Editing a nanobody against 5-formyltetrahydrofolate cyclo-ligase

The target was bacterial 5-formyltetrahydrofolate cyclo-ligase, an enzyme of folate metabolism. The site spanned helices, strands and loops, with a mixture of nonpolar, polar and charged side chains. Every structure and outcome here was predicted by computation, and none was measured in an experiment.

Target sequence: MNTKALRHAARTRRRQLSNQTHEAHSLQLKHLASAYTAFRHSHRIAFYFAADGEIDPAPLVEHARHSGKRCFFPVLRNRPSRSLWFAEHKIEGRLKNNRFGIPEPASHHKHISMPWGLDLIFVPLVAFDTQGNRLGMGGGYYDRTLAFRKNRRHWPGPRLVGLAHECQRVDDLQAKPWDIQLDAIITEQKVYSFR

Starting nanobody sequence: EVQLVESGGGLVQPGGSLRLSCAASGFTFSIAYMSWVRQAPGKGLEWIGRILYLGFTEYNPSLESLVTISRDNSKNTLYLQMNSLRAEDTATYYCARSHRYSRSYIPGLAYWGQGTTVTVSS

The predicted pose of the binder on its target:
């Protein structure tokens, strides 16, 4: 099955989840991720605003905040960049939709972090396999954002952890030379550890 | 069960300010996606704005200079601050909750309060 077909099938499966199932999955994700060792040891953590049926990390973000962790969210860089920086959450911060209709912090931020300045980055995905490969929406933003990892293979860097519904698992993805493998994937059912 | 109860409506003079409250129960308020919506007499629903977890806000562009949405998670209460009120701001104001984040503003709302009426008049 080609990449387009795999992407479409996985998006369809997650879109078919009921609202009640989505909420339950988000709570189970919090339980599993909060016990995950890399999460417990991280202080500067990037999350995302769930869209298009993605598993919503909101319960986990609330837990992280109450545990004293600093929470960051993606912001688009100025063109022509197709990569992300991350803005720390500010209390009562405003959102605006970026050019793709995805929310990001709208207020000025003095606490912008580049990806390599974080301890842990939670990565959204459309499909994943049990070898740590993932398939995104096709824009390549996270692959470009995380590409520094290939040039620093001996550096610790941030942990890269995918979040997904279990129904987004596929048998085998063909990694491309520019793809970044994840250190772990957490679903509502289990933690898949690769590194 | 989910319950949303608005309060703080009433009569206010043009140019005045008013803060509406929405008391929430029956769900985990701190991670909920909450909205304010209004309906002027004889008009359709108008989305005012929403607040996500951690206090992130998004506003109807036509109203964003006039309103501020906030939440107090310790009191399970949603707020709408309105300033420089005009006669056209006369409406019933509702708070509402959605199951999850949605790009569709009003169609994504699942639970509604009874509303509180604001009248802006001399």
């Amino acid at each position: 099955m080609n990449t387009k077909a795999l992407r479409h099938a996985a998006r369809t499966r997650r879109r078919q989840l009921s609202n009640q199932t989505h909420e339950a999955h988000s709570l189970q994700l919090k339980h599993l991720a909060s016990a995950y060792t890399a999460f417990r040891h991280s202080h500067r953590i990037a999350f995302y605003f769930a869209a298009d049926g993605e598993i919503d990390p909101a319960p986990l973000v609330e837990h992280a905040r109450h545990s004293g962790k600093r929470c960051f969210f993606p912001v688009l860089r100025n063109r022509p960049s197709r990569s992300l920086w991350f803005a720390e959450h500010k209390i009562e911060g405003r959102l605006k939709n970026n050019r793709f209709g995805i929310p990001e912090p709208a207020s000025h931020h003095k606490h912008i972090s580049m990806p390599w300045g974080l301890d842990l980055i939670f990565v959204p995905l459309v499909a994943f396999d049990t070898q740590g490969n993932r398939l995104g929406m096709g824009g390549g933003y996270y692959d470009r954002t995380l590409a520094f990892r290939k040039n620093r293979r001996h550096w610790p860097g941030p942990r890269l952890v995918g979040l997904a519904h279990e129904c987004q698992r596929v048998d085998d993805l063909q990694a491309k030379p520019w793809d970044i493998q994840l250190d772990a994937i957490i679903t509502e059912q289990k933690v898949y550890s690769f590194r | 069960e989910v319950q949303l109860v608005e309060s703080g409506g009433g009569l206010v003079q043009p140019g005045g300010s008013l803060r509406l409250s929405c008391a929430a129960s029956g769900f985990t308020f701190s991670i909920a996606y909450m909205s304010w919506v209004r309906q002027a007499p004889g008009k359709g629903l108008e989305w005012i704005g929403r607040i996500l977890y951690l206090g992130f806000t998004e506003y109807n562009p036509s109203l964003e200079s006039l309103v501020t949405i906030s939440r107090d998670n310790s009191k399970n209460t949603l707020y709408l601050q309105m300033n420089s009120l005009r006669a056209e701001d006369t409406a019933t104001y509702y708070c509402a909750r959605s199951h999850r984040y949605s790009r569709s503003y009003i169609p994504g709302l699942a639970y509604w309060g009874q509303g509180t009426t604001v009248t802006v008049s001399s």

Residues are numbered sequentially along each chain, not by an antibody scheme, and belong to the binder unless assigned to the target. CDR1, CDR2 and CDR3 are the nanobody's binding loops. Each round edited the running best and was compared with it.

In round 1, His99Phe in CDR3 outperformed the starting design in silico and became the running best. Histidine had rested against target Asn19 and hydrogen-bonded to target Glu23, whereas phenylalanine packed against both. Elsewhere, Glu58 lost its hydrogen bond to target Asn97. A nonpolar ring on this helix apparently mattered more than those bonds.

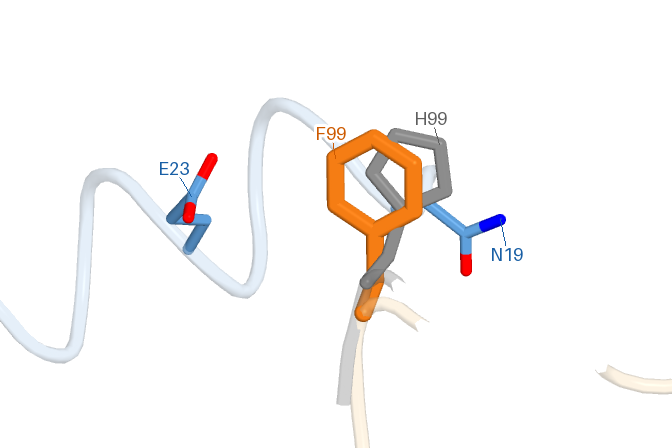
His99Phe beside target Asn19 and Glu23, with the old side chain gray, the new one orange and target residues blue. In every panel, a dashed line is a polar contact in that particular model; the text counts only contacts that most of the models share.

Round 2, Tyr53Gly in CDR2, was strongly disfavored by the calculation. Tyrosine had covered target Ala58, Val61 and Phe73, and without it the binder could not be placed reliably. Glycine probably left this nonpolar patch bare and loosened the loop.

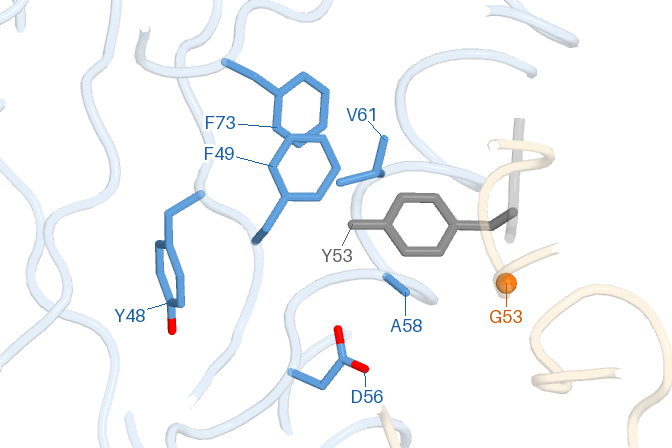
Tyr53Gly among target Phe49, Ala58, Val61 and Phe73.

Round 3 paired Leu52Ile with Ser104Asp, and the modelled interface improved, so both were kept. Leucine had leaned on target Leu95, while isoleucine, which branches nearer the backbone, met target Phe49. Tyr53 and the Leu54 backbone also gained contact with target Glu62. Position 104 had no lasting contact in either form, so better CDR2 packing is a plausible cause, though the edits were not separated.

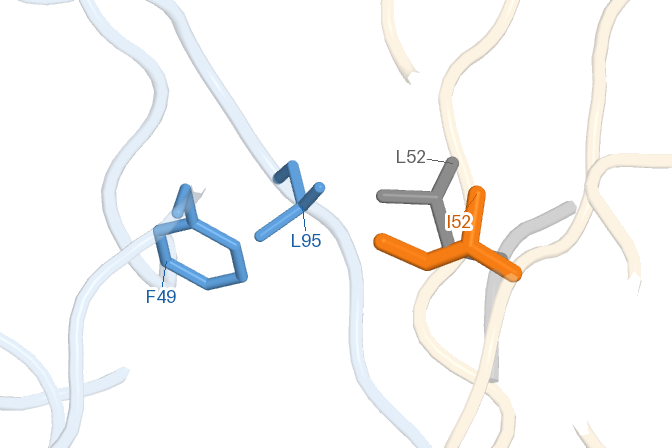
Leu52Ile with target Phe49 and Leu95.

With Leu54Gln in round 4, the modelled interface deteriorated sharply. Leucine had nestled among target Val61, Arg65, Phe73 and His89. Glutamine gained a backbone hydrogen bond to target Glu92, but lost the one to target Glu62 and the packing against target Phe73 and His89. A polar amide seems poorly suited to this largely nonpolar spot.

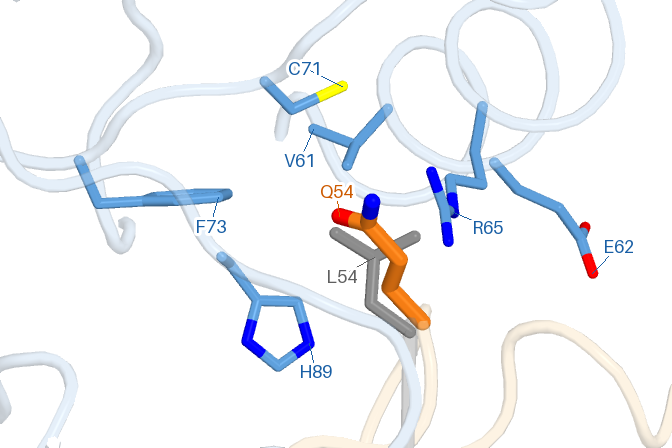
Leu54Gln among target Val61, Arg65, Phe73 and His89.

Round 5 combined Gly55Asn and Arg103Tyr, which performed about as well as the running best in silico and were not kept. Position 55 still only grazed target Glu92 and Gly93. Arginine had hydrogen-bonded to the backbone of target Gly101, while tyrosine lay against target Ala51, Ile102 and Pro103, perhaps an even exchange.

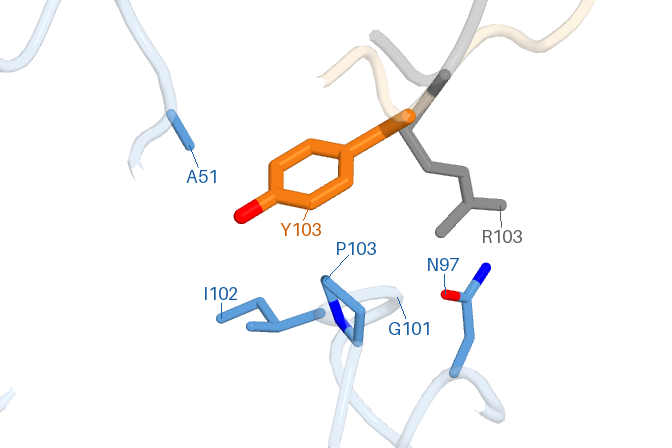
Arg103Tyr near target Ala51, Gly101, Ile102 and Pro103.

Tyr53Lys, in round 6, underperformed by a wide margin in silico. The ring had touched target Phe49, Ala58, Val61, Glu62 and Phe73, and the lysine variant had no dependable pose. A flexible, charged chain apparently could not replace a broad aromatic face.

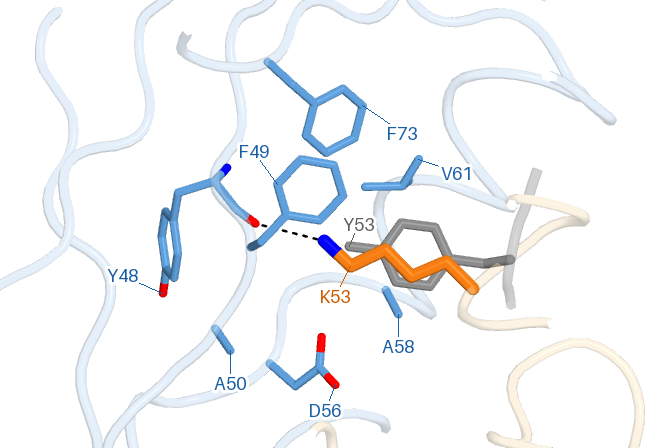
Tyr53Lys among target Phe49, Ala58, Val61 and Phe73.

Round 7 introduced Ile52Trp and Leu54Phe, a pair the calculation heavily disfavored. Tryptophan kept contact with target Phe49 and added target Pro103. Phenylalanine stayed by target His89 but traded target Val61, Arg65 and Phe73 for target Phe49 and Leu95. The binder shifted, and Tyr53 lost target Phe49 and Val61, suggesting that the larger rings together did not fit the original arrangement.

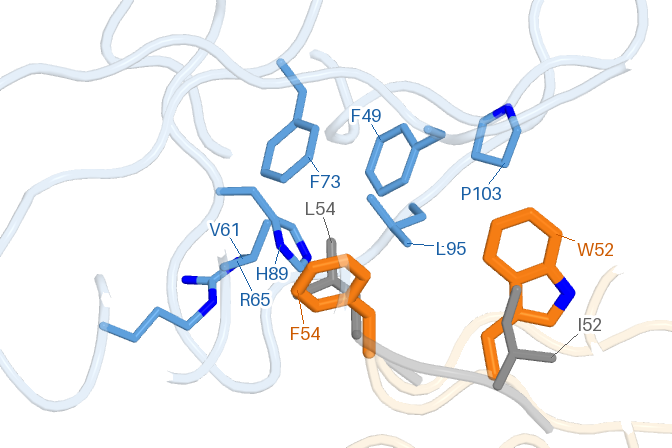
Leu54Phe and Ile52Trp near target Phe49, His89, Leu95 and Pro103, with the old binder laid onto the new pose.

In round 8, Arg97Asn in CDR3 underperformed in silico. Arginine had formed a salt bridge with target Glu23, while asparagine made no persistent contact, presumably lacking both the reach and the positive charge.

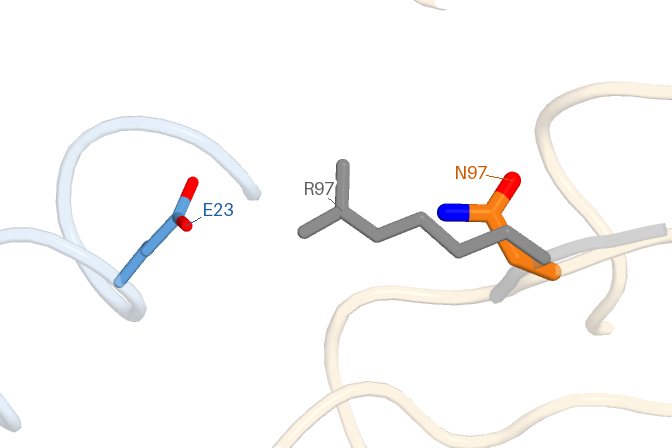
Arg97Asn with target Glu23.

Tyr53Asp and Arg100Asn came together in round 9, and the modelled interface deteriorated greatly. Tyr53 had covered its nonpolar patch, and Arg100 had hydrogen-bonded to target Asn19 and rested on target His22. No reliable pose emerged. That echoed the earlier replacements of Tyr53, although Arg100Asn may have contributed.

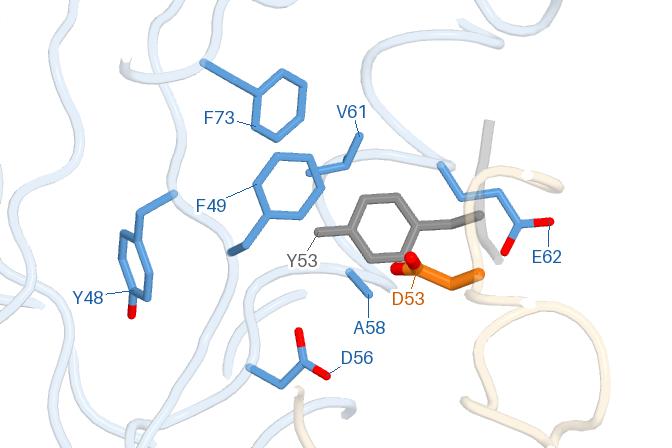
Tyr53Asp among target Phe49, Ala58, Val61, Glu62 and Phe73.

Round 10 tried Ile31Phe, Ile52Glu and Phe56Gln, which were strongly disfavored by the calculation. Ile31 had sat against target Ala58, Pro59 and Glu62, Ile52 against target Phe49, and Phe56 against target Phe49, Phe73, His89, Leu95 and Pro105. The variant's placement was uncertain. Polar groups beside target Phe49 were a likely cost, but no edit can be singled out.

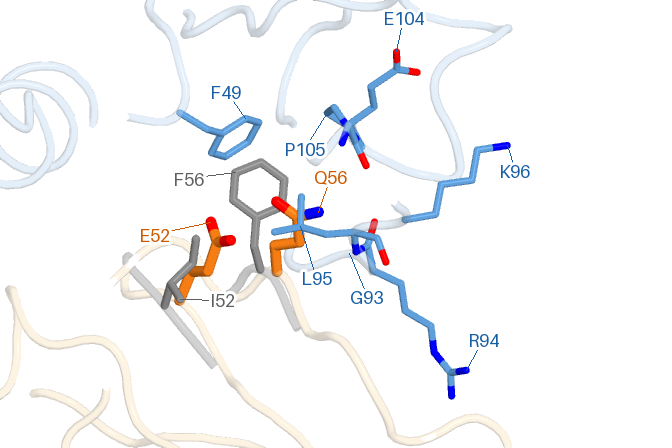
Phe56Gln and Ile52Glu near target Phe49, Leu95 and Pro105, with the variant laid onto the earlier design's pose.

Round 11 tried Thr28Trp, Glu58Gln and Tyr105Pro, which were favored by the calculation and entered the running best. In CDR1, tryptophan reached target Leu27, Pro59 and Glu62, where threonine had made no stable contact. Glu58 had only brushed target Leu95 and Asn97, whereas glutamine packed against the former and hydrogen-bonded to the latter. Proline gave up tyrosine's faint touch on target Asn97. This round alone could not apportion the gain.

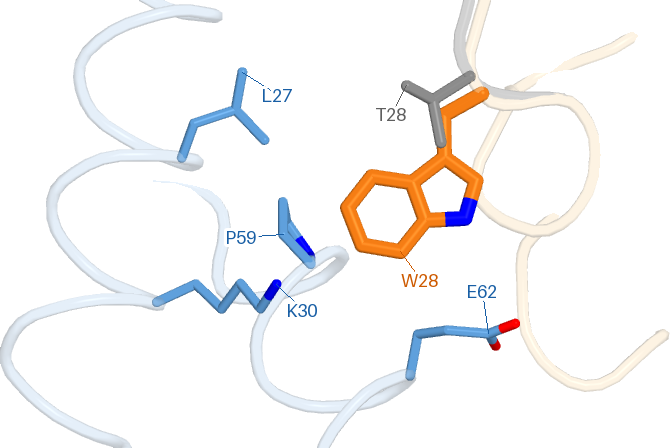
Thr28Trp near target Leu27, Lys30, Pro59 and Glu62.

In round 12, Leu54Tyr with Arg97His greatly underperformed in silico. Tyrosine remained against target Val61, Arg65 and His89 but lost target Phe73, as the other replacements for Leu54 had. Histidine lost the salt bridge to target Glu23. Both losses plausibly counted.

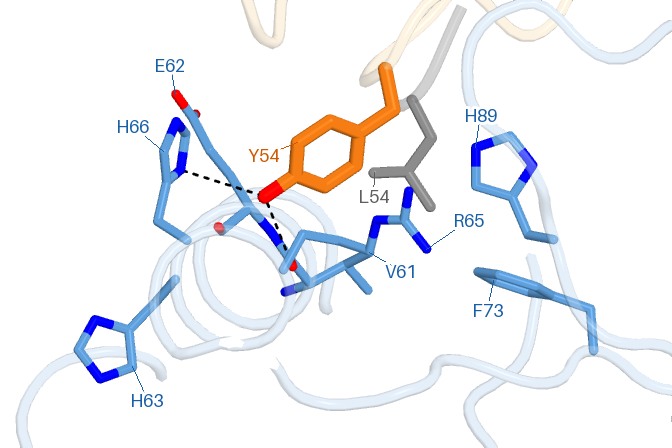
Leu54Tyr among target Val61, Arg65, Phe73 and His89.

Trp28Pro, in round 13, left the computed outcome about the same, and Trp28 stayed. Proline held none of the ring's contacts with target Leu27, Pro59 and Glu62. Ser30 also let go of target Glu62, while Tyr53 and the Leu54 backbone regained it. Either those contacts compensated or the tryptophan had added little.

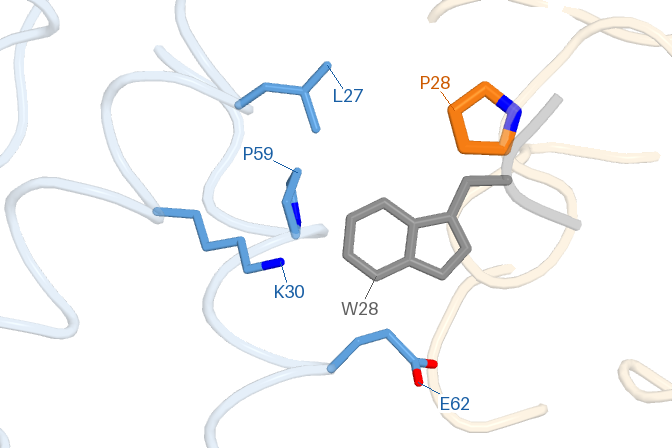
Trp28Pro near target Leu27, Lys30, Pro59 and Glu62.

Round 14 brought Trp28Pro, Ile52Leu and Phe99Tyr, and the modelled interface deteriorated. Proline now touched target Glu23 in place of tryptophan's partners, leucine left target Phe49 and only skimmed target Leu95, and tyrosine kept phenylalanine's contacts with target Asn19 and Glu23. Since Trp28Pro alone had been neutral, the cost more likely arose at position 52, position 99 or both.

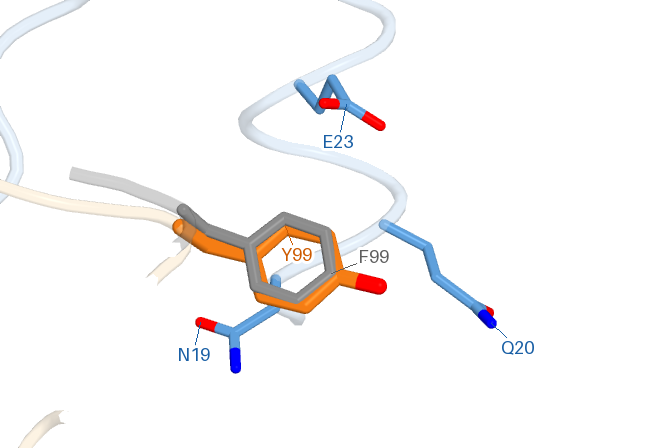
Phe99Tyr beside target Asn19, Gln20 and Glu23.

In round 15, Phe99His, Asp104Ser and Pro105Tyr, all returns to starting residues, were disfavored by the calculation. Histidine kept the packing at position 99 and added a hydrogen bond to target Glu23, tyrosine made a new one to target Asn97, and position 104 still lacked a stable partner. As round 1 had suggested, extra hydrogen bonds need not help, perhaps because polar groups must give up water to form them.

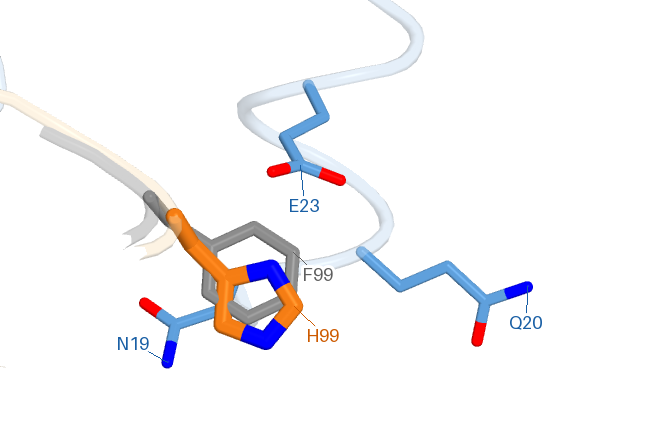
Phe99His beside target Asn19, Gln20 and Glu23.

Round 16, with Ile31Asp, Phe99His and Arg100Thr, underperformed severely in silico. Ile31 had packed against the helix around target Pro59, and Phe99 and Arg100 against the helix around target Asn19. The variant gave no trustworthy pose, so its contacts could not show which edit mattered most.

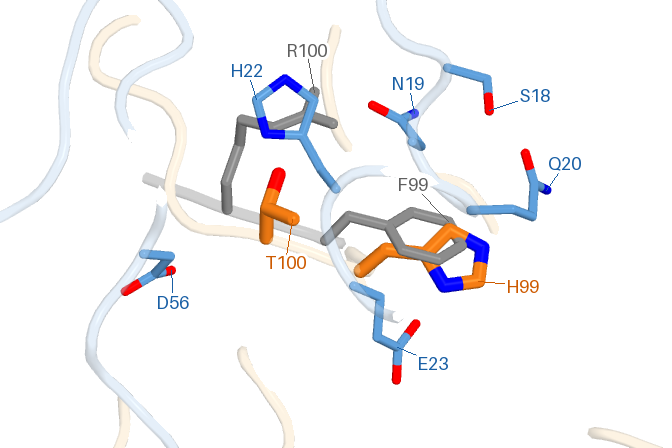
Phe99His and Arg100Thr near target Asn19, His22 and Glu23.

Trp28Ile, Pro107Gly and Ala110Asp followed in round 17, and the calculation disfavored them. Of tryptophan's partners, isoleucine retained only target Leu27. Position 107 had no regular contact before or after, and aspartate added just a glancing one with target Asn19. The contacts do not clearly explain the result, though glycine may have made CDR3 more flexible.

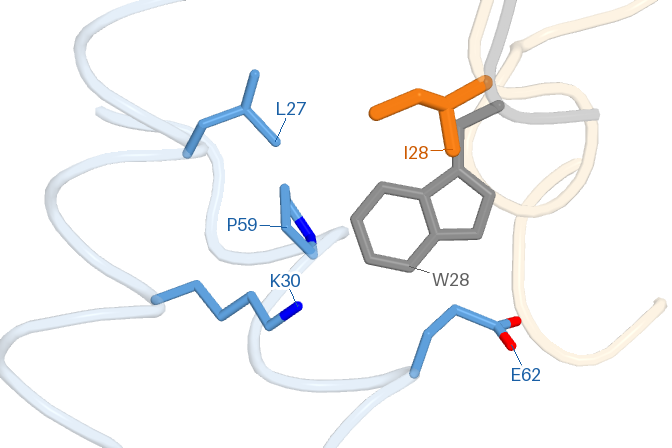
Trp28Ile near target Leu27, Lys30, Pro59 and Glu62.

In round 18, Gln58Tyr underperformed the running best in silico. Tyrosine kept contact with target Leu95 and added target Lys96, but lost glutamine's hydrogen bond to target Asn97. Trp28 also lost target Leu27. An amide seems to suit this target strand better than a bulky ring.

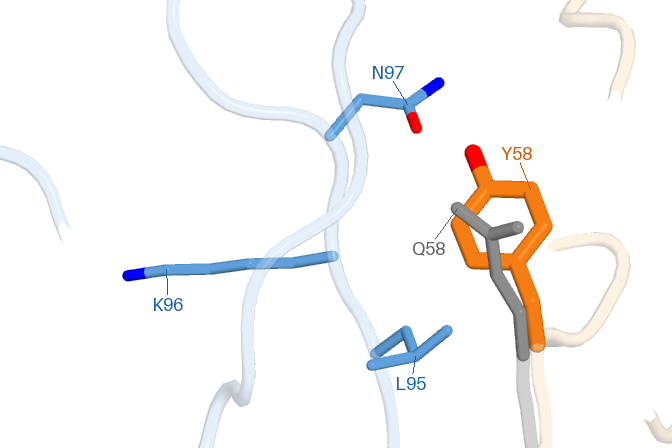
Gln58Tyr beside target Leu95, Lys96 and Asn97.

The overall best was the design from round 11, which carried Thr28Trp, Leu52Ile, Glu58Gln, His99Phe, Ser104Asp and Tyr105Pro. It far outperformed the starting nanobody in silico, and its interface was predicted with confidence.

Final sequence: EVQLVESGGGLVQPGGSLRLSCAASGFWFSIAYMSWVRQAPGKGLEWIGRIIYLGFTQYNPSLESLVTISRDNSKNTLYLQMNSLRAEDTATYYCARSFRYSRDPIPGLAYWGQGTTVTVSS

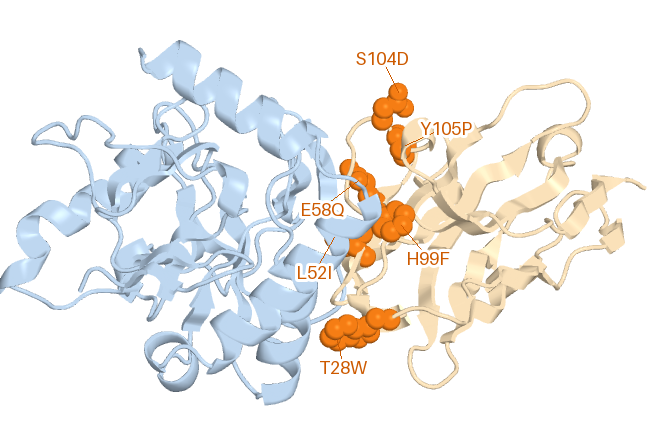
The whole final complex, with the target pale blue, the binder pale orange and side chains that differ from the start as orange spheres.

Against this target, the predictions favored a closely fitted nonpolar CDR2 over target Phe49, Val61, Phe73 and Leu95. The clearest preferences were for aromatic Tyr53 and aliphatic Leu54, while support for Ile52 and Phe56, and for Ile31 in CDR1, came only from combined edits. Around this core, the calculation preferred Gln58 hydrogen-bonding to target Asn97, positively charged Arg97 pairing with target Glu23, and the nonpolar ring of Phe99 lying on target Asn19 and Glu23. Positions 28, 55 and 103 appeared more tolerant.

The predictions argued against glycine or a charge at position 53, a polar side chain at 54, large rings at 52 and 54 together, tyrosine at 58, and loss of the salt bridge at 97. They favored keeping the nonpolar core intact and matched in size, with well-placed polar contacts around it.